# Reading a nanobody interface with a Bacteroidales thioredoxin

The target, thiol reductase thioredoxin from Bacteroidales: MESSIKFTPESWEHFVTQNDAVLLYLYNTGCDICNTLRPKVKALVEQKFPKIKLVIINATDNLEFAAQIRMLSVPGIILYMEGKEMFRANGLIALSDFELKIRRPYEMMFE

The starting nanobody, numbered sequentially rather than by an antibody scheme: QVQLQESGGGLVQPGGSLRLSCAASGTIISRYVMGWYRQAPGKERELVADIMSNGLTNYAESVEGRFTISRDNVKNTLYLQMNSLKPEDTAMYYCRDGTRDSWGQGTQVTVSS

Here is the predicted structure of the unmutated complex.
């Protein structure tokens, strides 16, 4: 699910509660580090965490949404499991730290 | 229990090379984030390099272009190839299974003329 999707706070809440695990990736148009990181996040989730639903959202087109979830810096990442936020990160994100934080909750839930 | 045993350290001249090995048991290194860390006397332990479950690697700026992390999944062994060694690379080097938060006992690397 990628960049053209628009969520309200209410529709986001419903989406997160309707899926076992959701990873939000938030970016802006013209963010070079976001564009470099995005395909790596996608590859990791598809290859190693296939039960996580990845949602990629352009914050430039979703300013109210970004403000409501208080993610004011890109790239932004939030993991939800069972409707609950597990962790978030933004800015300079080390992708290996990201995997470390996903691995334990993912194994507990799905394996 | 995860067990990590480093080897391959030693004394080497500036510009030299060493290859560190970390033999692992009680874990499958290809499933987890595996890494090399180092600690010089009086300094904090710092990440040198890690390798993700999907094979992507990350390096500290100070070693990029000179060090290469790799793994052999058949031998369940993590490697660090260290080239163009400098005195500032002198440290105790540790293997880590980041997911299990397990550390080896370390191997000393000393770069001195």
């Amino acid at each position: 699910m990628e960049s053209s999707i628009k969520f309200t706070p209410e529709s986001w809440e419903h989406f997160v509660t309707q899926n076992d695990a959701v990873l939000l990736y938030l970016y802006n148009t013209g963010c070079d580090i976001c564009n470099t990181l995005r395909p790596k996040v996608k590859a990791l989730v598809e290859q190693k965490f296939p039960k996580i639903k990845l949602v990629i959202i352009n914050a430039t087109d979703n300013l109210e949404f970004a403000a409501q979830i208080r993610m004011l810096s890109v790239p932004g990442i939030i993991l939800y499991m069972e409707g609950k936020e597990m962790f978030r990160a933004n800015g300079l994100i080390a992708l290996s730290d990201f995997e470390l934080k996903i691995r334990r909750p993912y194994e507990m839930m799905f394996e | 229990q995860v067990q990590l045993q480093e080897s391959g350290g030693g004394l080497v001249q500036p510009g030299g090379s060493l290859r560190l090995s970390c033999a692992a048991s009680g874990t499958i290194i290809s499933r987890y984030v595996m890494g090399w860390y180092r600690q010089a006397p009086g300094k904090e332990r710092e990440l040198v390099a890690d390798i993700m479950s999907n094979g992507l690697t990350n390096y500290a700026e100070s070693v990029e272009g000179r060090f290469t992390i790799s793994r052999d999944n058949v031998k369940n062994t993590l490697y660090l190839q260290m080239n163009s060694l400098k005195p500032e690379d002198t440290a105790m080097y540790y293997c880590r299974d980041g997911t299990r938060d397990s550390w080896g006992q370390g191997t000393q690397v000393t770069v001195s003329s």

All structures here, and all verdicts on whether a mutation helps, harms or preserves binding, come from computation rather than measurement.

## 1. S53→K and N54→D

The predicted effect of S53→K with N54→D is that binding gets much weaker. In the baseline, the starting nanobody, both residues belong to CDR2. S53 rests against target K48 and hydrogen-bonds to target E99 and R103, using its backbone for E99 as well. N54 hydrogen-bonds to target Q47 and also meets K48. The variant has no reliable modelled pose. A long lysine may fit poorly in this network, but the two mutations cannot be judged separately.

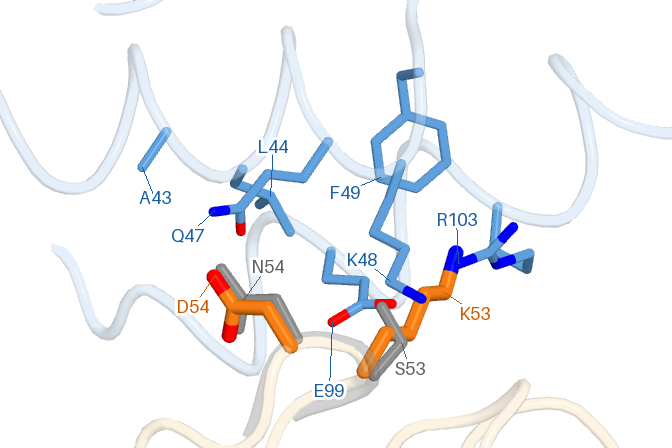
S53→K and N54→D laid onto the baseline pose near target Q47, K48, E99 and R103, with old side chains gray, new ones orange and target residues blue. Dashes in these pictures mark polar contacts in a single prediction; some don't hold up in repeat predictions, and the text doesn't count them.

## 2. T99→R

Swapped into the baseline, T99→R sharply impairs predicted binding. The nanobody's T99, in CDR3, lies against target R103; with arginine there, no dependable complex emerges. A plausible reason is that the mutation puts a large cation beside another, adding both crowding and repulsion.

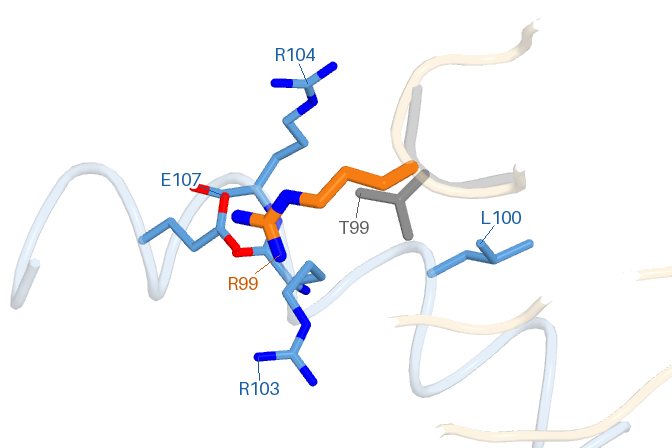
T99→R laid onto the baseline pose, with target L100, R103, R104 and E107.

## 3. Y32→R

For mutant Y32→R, predicted binding is greatly diminished. Y32 in CDR1 does two jobs, lying against target R103 and hydrogen-bonding to target E107. Arginine could in principle pair with the glutamate, yet the variant finds no convincing pose. An aromatic ring is probably a better neighbor for R103 than a second positive charge.

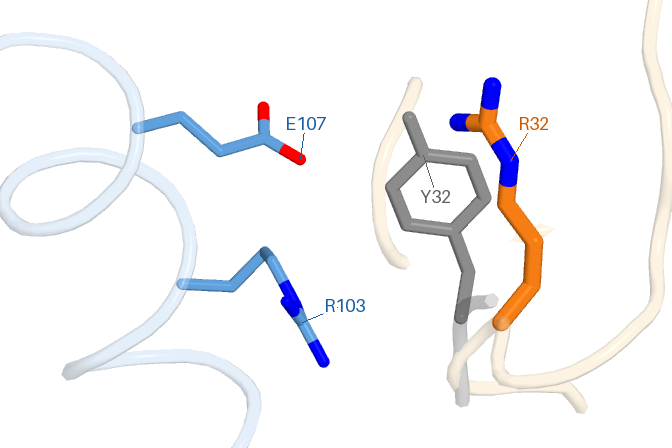
Y32→R laid onto the baseline pose beside target R103 and E107.

## 4. R100→H

The expected effect of R100→H is that binding gets stronger. The nanobody's R100, in CDR3, has no consistent target contact, and histidine only grazes target R104. So light a touch hardly explains the gain. Histidine is mostly neutral, however, and may relieve repulsion from the target's R103 and R104. This variant becomes the baseline.

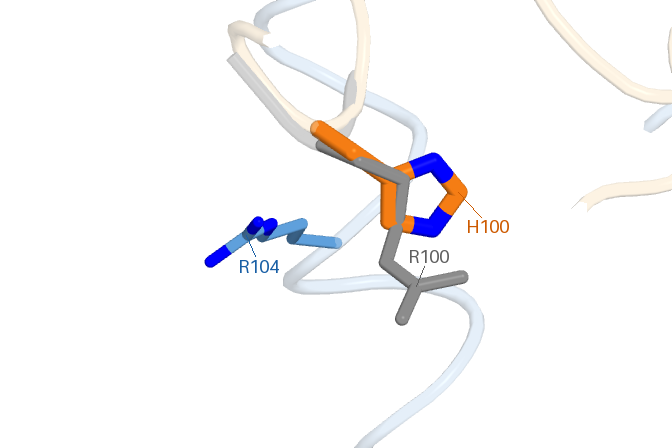
R100→H beside target R104.

## 5. S53→R

Introduced into the new baseline, S53→R severely impairs predicted binding. With no accompanying mutation, this shows that position 53 is sensitive by itself. Serine's hydrogen bonds to target E99 and R103 give way to a complex that cannot be placed with confidence. Arginine might complement E99, but it is probably too large for the site, and target K48 and R103 share its charge.

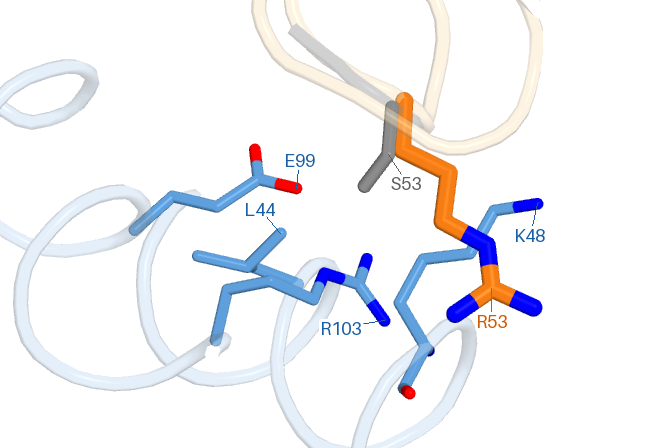
S53→R laid onto the baseline pose among target L44, K48, E99 and R103.

## 6. D50→E

Mutant D50→E shows diminished binding in the prediction. D50 in CDR2 hydrogen-bonds to target S96, and glutamate keeps that bond. The losses lie elsewhere: nanobody M52 leaves target L44, and nanobody T99 leaves target R103. The extra methylene may shift the binder as it accommodates the same bond, so even a conservative substitution can act at a distance.

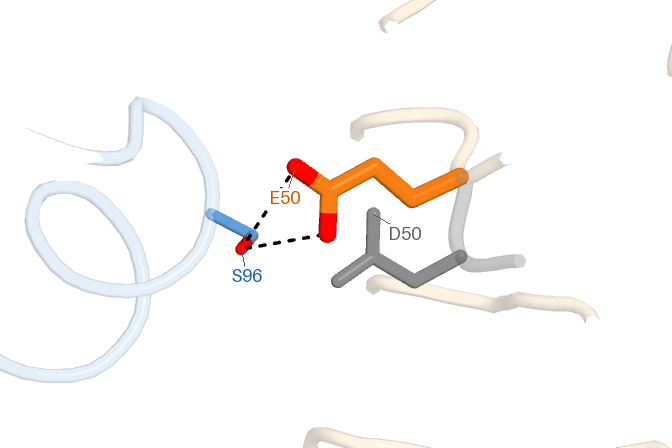
D50→E next to target S96.

## 7. S30→Y

The predicted effect of S30→Y is that binding gets much weaker. Neither residue makes a lasting target contact from this CDR1 position. Its neighbor R31, though, loses its salt bridges to target E107 and E111, while also moving away from the like-charged target R103. The bulky ring may rearrange the loop, although the contacts do not show how.

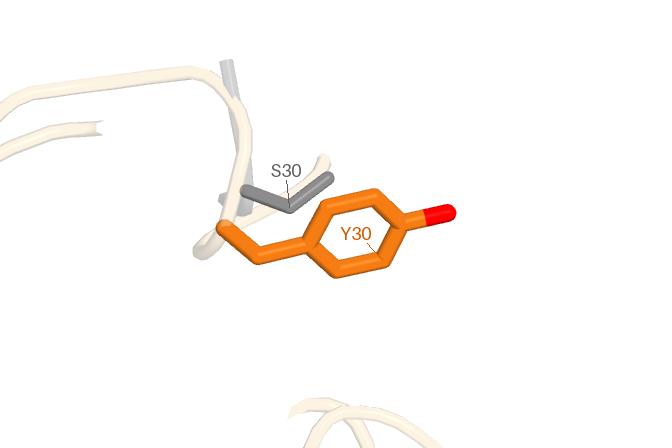
S30→Y, with no target residue near enough to be drawn.

## 8. V33→K

Placed in the baseline, V33→K strongly impairs predicted binding. V33 in CDR1 fits against target E99 and L100, whereas the lysine variant has no trustworthy pose. A nearby glutamate does not guarantee a useful salt bridge. Lysine probably brings too much length and charge to a spot suited to a compact, nonpolar group.

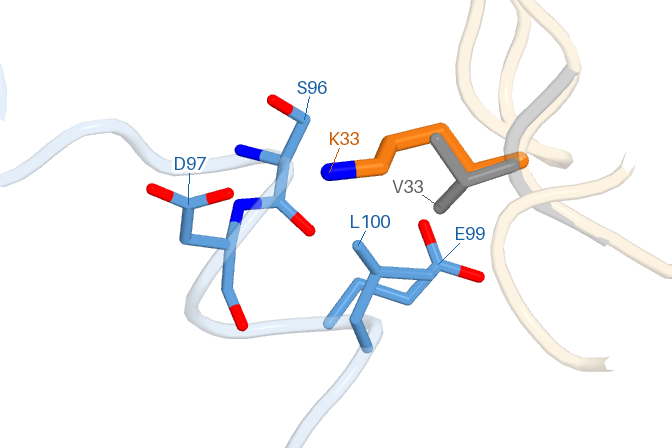
V33→K laid onto the baseline pose, facing target S96, D97, E99 and L100.

## 9. M52→L and L56→Y

For the double mutant M52→L, L56→Y, predicted binding is enhanced. In CDR2, M52 touches target L44, L95, S96 and E99; leucine keeps only L95 and S96. Meanwhile, L56 meets only target K40, but tyrosine extends to A43 and L95 as well. Nanobody Y32 also recovers its hydrogen bond to target E107.

The broad ring plausibly covers more nonpolar surface, including lysine's hydrocarbon stem, though neither mutation can be credited alone. Both join H100 in the baseline.

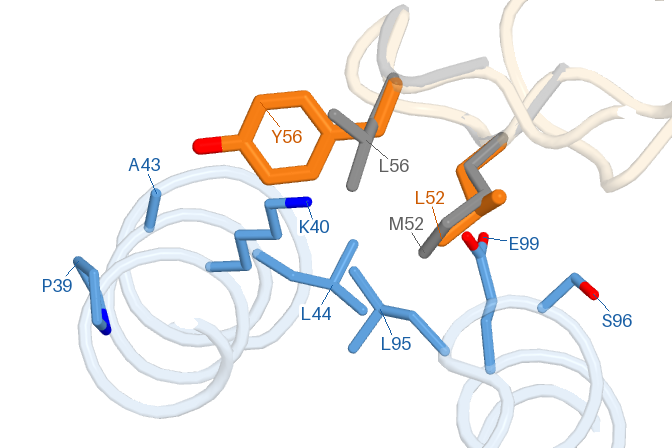
M52→L and L56→Y with target K40, A43, L44, L95, S96 and E99.

## 10. L52→F and Y56→E

The computed effect of L52→F with Y56→E is that binding gets far weaker. The baseline pair covers target K40, A43, L95 and S96, but the new pair yields no reliable pose. Phenylalanine may crowd position 52, or glutamate, despite its potential attraction to K40, may be a poor cover for A43 and L95. Either could be responsible.

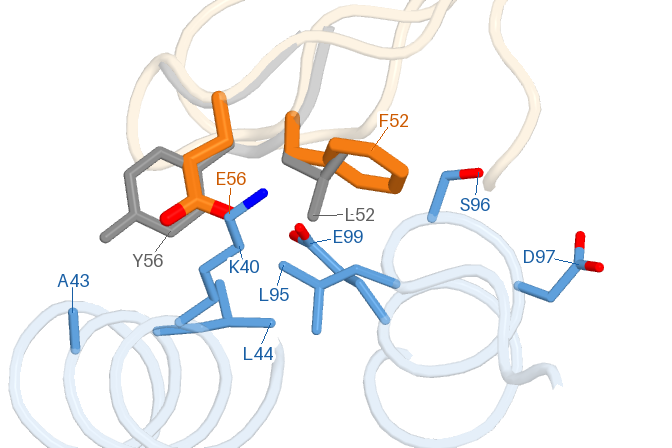
L52→F and Y56→E laid onto the baseline pose near target K40, A43, L95 and S96.

## 11. T99→A

Swapped into the baseline, T99→A leaves predicted binding about the same. Threonine's contact with target R103 disappears, and alanine just brushes target L100. That contact therefore seems dispensable, which suggests that arginine's earlier cost came from what it added. The baseline keeps T99.

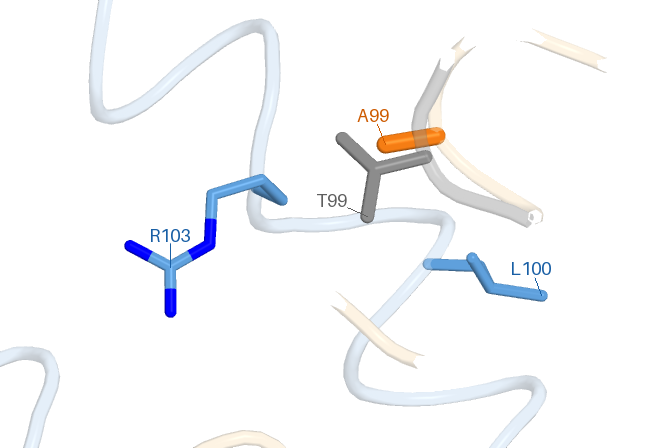
T99→A near target L100 and R103.

## 12. R31→S and V33→A

With R31→S and V33→A, predicted binding is greatly diminished. In this baseline, R31 hydrogen-bonds through its backbone to target R103, which serine scarcely reaches. At position 33, alanine keeps target E99 but trades L100 for S96. Nanobody Y32 loses its bond to target E107, and Y56 loses target L95.

There are gains too: nanobody L47 meets target A94, and D50 settles against target S96 and bonds to its backbone. The smaller side chains may let the binder slip into a less favorable fit, with the share of each unknown.

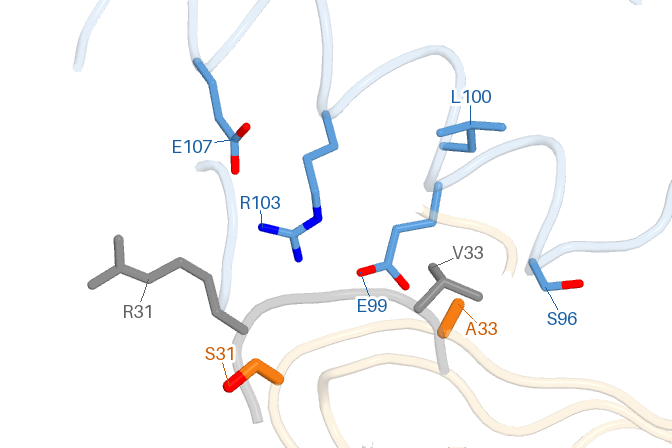
R31→S and V33→A opposite target S96, E99, L100, R103 and E107.

## 13. S53→D and T99→W

The predicted effect of S53→D with T99→W is that binding gets much weaker. Both original residues contact target R103, and their replacements leave the pose unresolved. Aspartate could be repelled by target E99, serine's other hydrogen-bond partner, while tryptophan could overfill a site where threonine or alanine suffices. The result does not separate these possibilities.

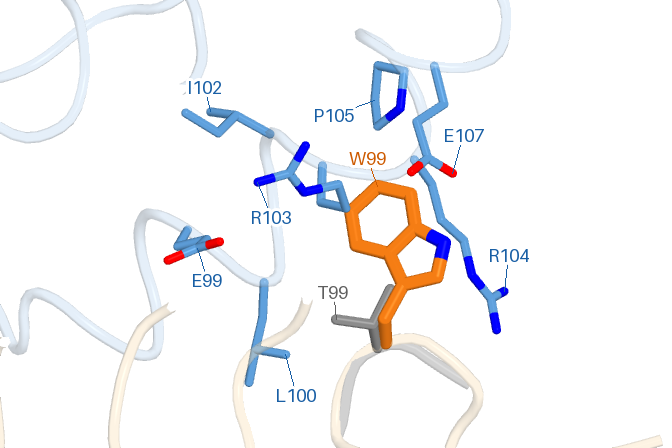
T99→W laid onto the baseline pose near target L100, R103, R104 and E107.

## 14. N54→W

Made in the baseline, N54→W heavily impairs predicted binding. N54 now nestles against target L44 and K48 while hydrogen-bonding to Q47. With tryptophan, no credible arrangement is found. The indole is probably too bulky, and it cannot reproduce the hydrogen-bonding geometry of a short amide.

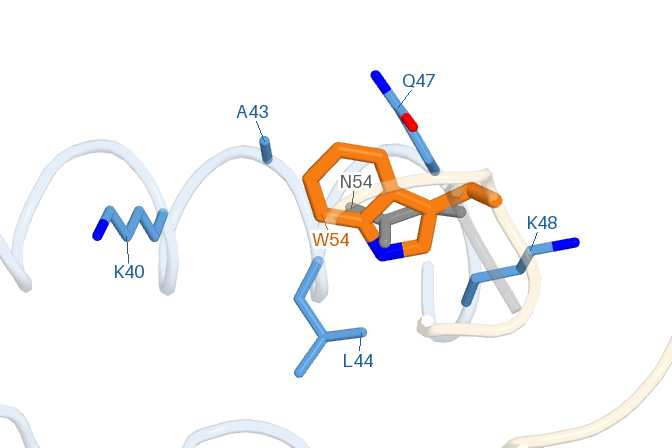
N54→W among target K40, A43, L44, Q47 and K48.

## 15. N54→Y

For mutant N54→Y, predicted binding is greatly diminished, again without a dependable pose. Tyrosine can form hydrogen bonds, but its hydroxyl lies much farther from the backbone than the asparagine amide that meets target Q47. Together with tryptophan, it suggests that size and reach matter here, beyond simply having a polar group.

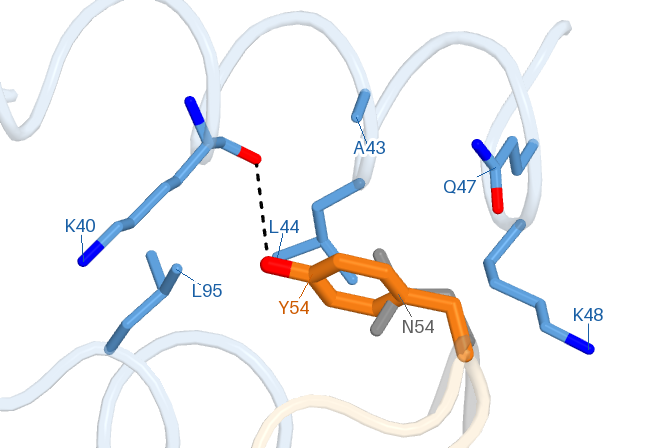
N54→Y near target L44, Q47, K48 and L95.

## 16. S53→G and N54→R

The expected effect of S53→G with N54→R is that binding weakens greatly, and the pose becomes uncertain. Glycine removes the hydroxyl available to target E99 and R103 and may loosen the loop. Arginine replaces the partner of target Q47 with a long cation beside K48. Each is a plausible liability, but neither is isolated.

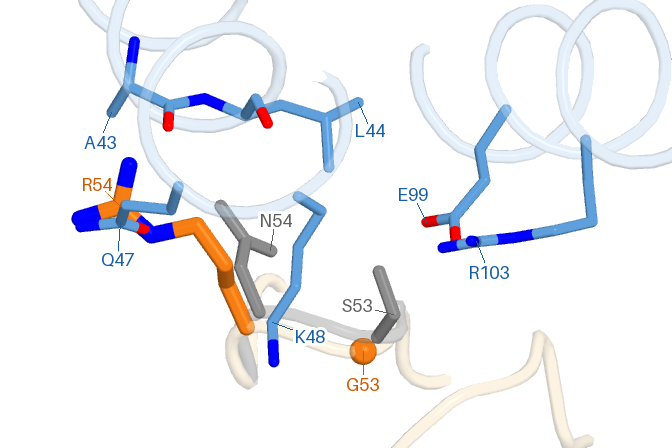
S53→G and N54→R laid onto the baseline pose near target Q47, K48, E99 and R103.

## 17. S53→N

Swapped into the baseline, S53→N markedly impairs predicted binding. Asparagine is neutral and polar like serine, yet it too gives no reliable pose. Charge alone therefore cannot explain this position's sensitivity. The space among target K48, E99 and R103 seems to require serine's small size and particular hydrogen-bonding geometry.

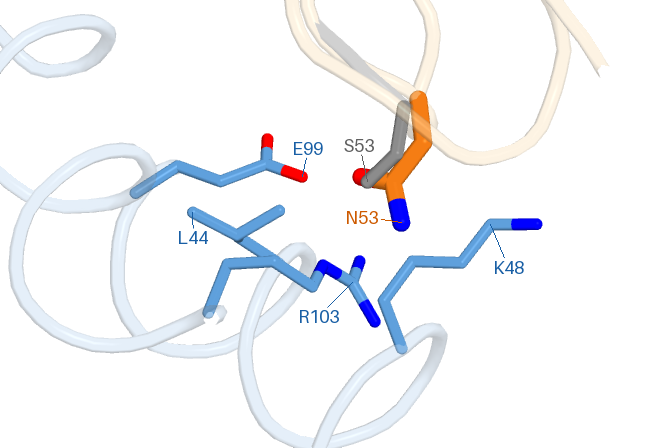
S53→N laid onto the baseline pose among target L44, K48, E99 and R103.

## 18. D50→S and Y56→N

For the double mutant D50→S, Y56→N, predicted binding is diminished, and the nanobody adopts a different pose. Position 50 gives up target S96, instead touching target M108 and hydrogen-bonding to its backbone. Asparagine at 56 has no persistent contact, where tyrosine covered target K40, A43 and L95. Losing both attachments plausibly releases the original orientation, though their separate effects are unknown.

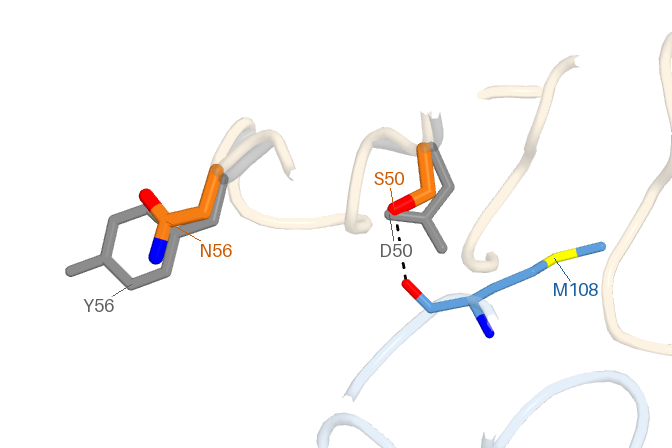
D50→S and Y56→N, with the old binder laid onto the new pose and target M108 drawn.

## What the predictions favor on this target

The best design is variant 9, carrying M52→L, L56→Y and R100→H. Its predicted binding is much stronger than that of the starting nanobody, with moderate confidence in the modelled interface.

Its sequence: QVQLQESGGGLVQPGGSLRLSCAASGTIISRYVMGWYRQAPGKERELVADILSNGYTNYAESVEGRFTISRDNVKNTLYLQMNSLKPEDTAMYYCRDGTHDSWGQGTQVTVSS

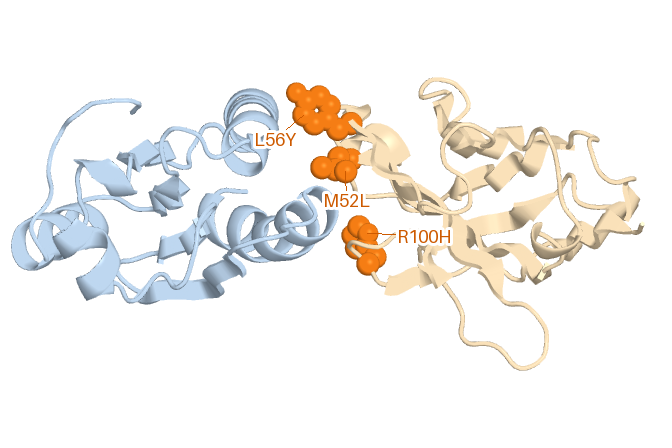
The final complex, with the target pale blue, the nanobody pale orange and side chains that differ from the start shown as orange spheres.

The predictions favor a close fit of CDR2 to the target's helices. Keep a small hydroxyl at S53 for target E99 and R103, a short amide at N54 for target Q47, and the short carboxylate of D50 for target S96. Leucine at 52 and tyrosine at 56 are favored as a pair, covering the surface around target L95, A43 and K40.

In CDR1, the models favor aromatic Y32 against target R103 and E107, compact V33 against target E99 and L100, and retaining R31, whose evidence is tied to that of V33. In CDR3, position 99 accepts a small threonine or alanine, and histidine is preferred to arginine at 100.

The predictions argue against new positive charges at nanobody positions 32, 33, 53 and 99, large rings at 30 and 54, and even modestly longer side chains at 50 and 53.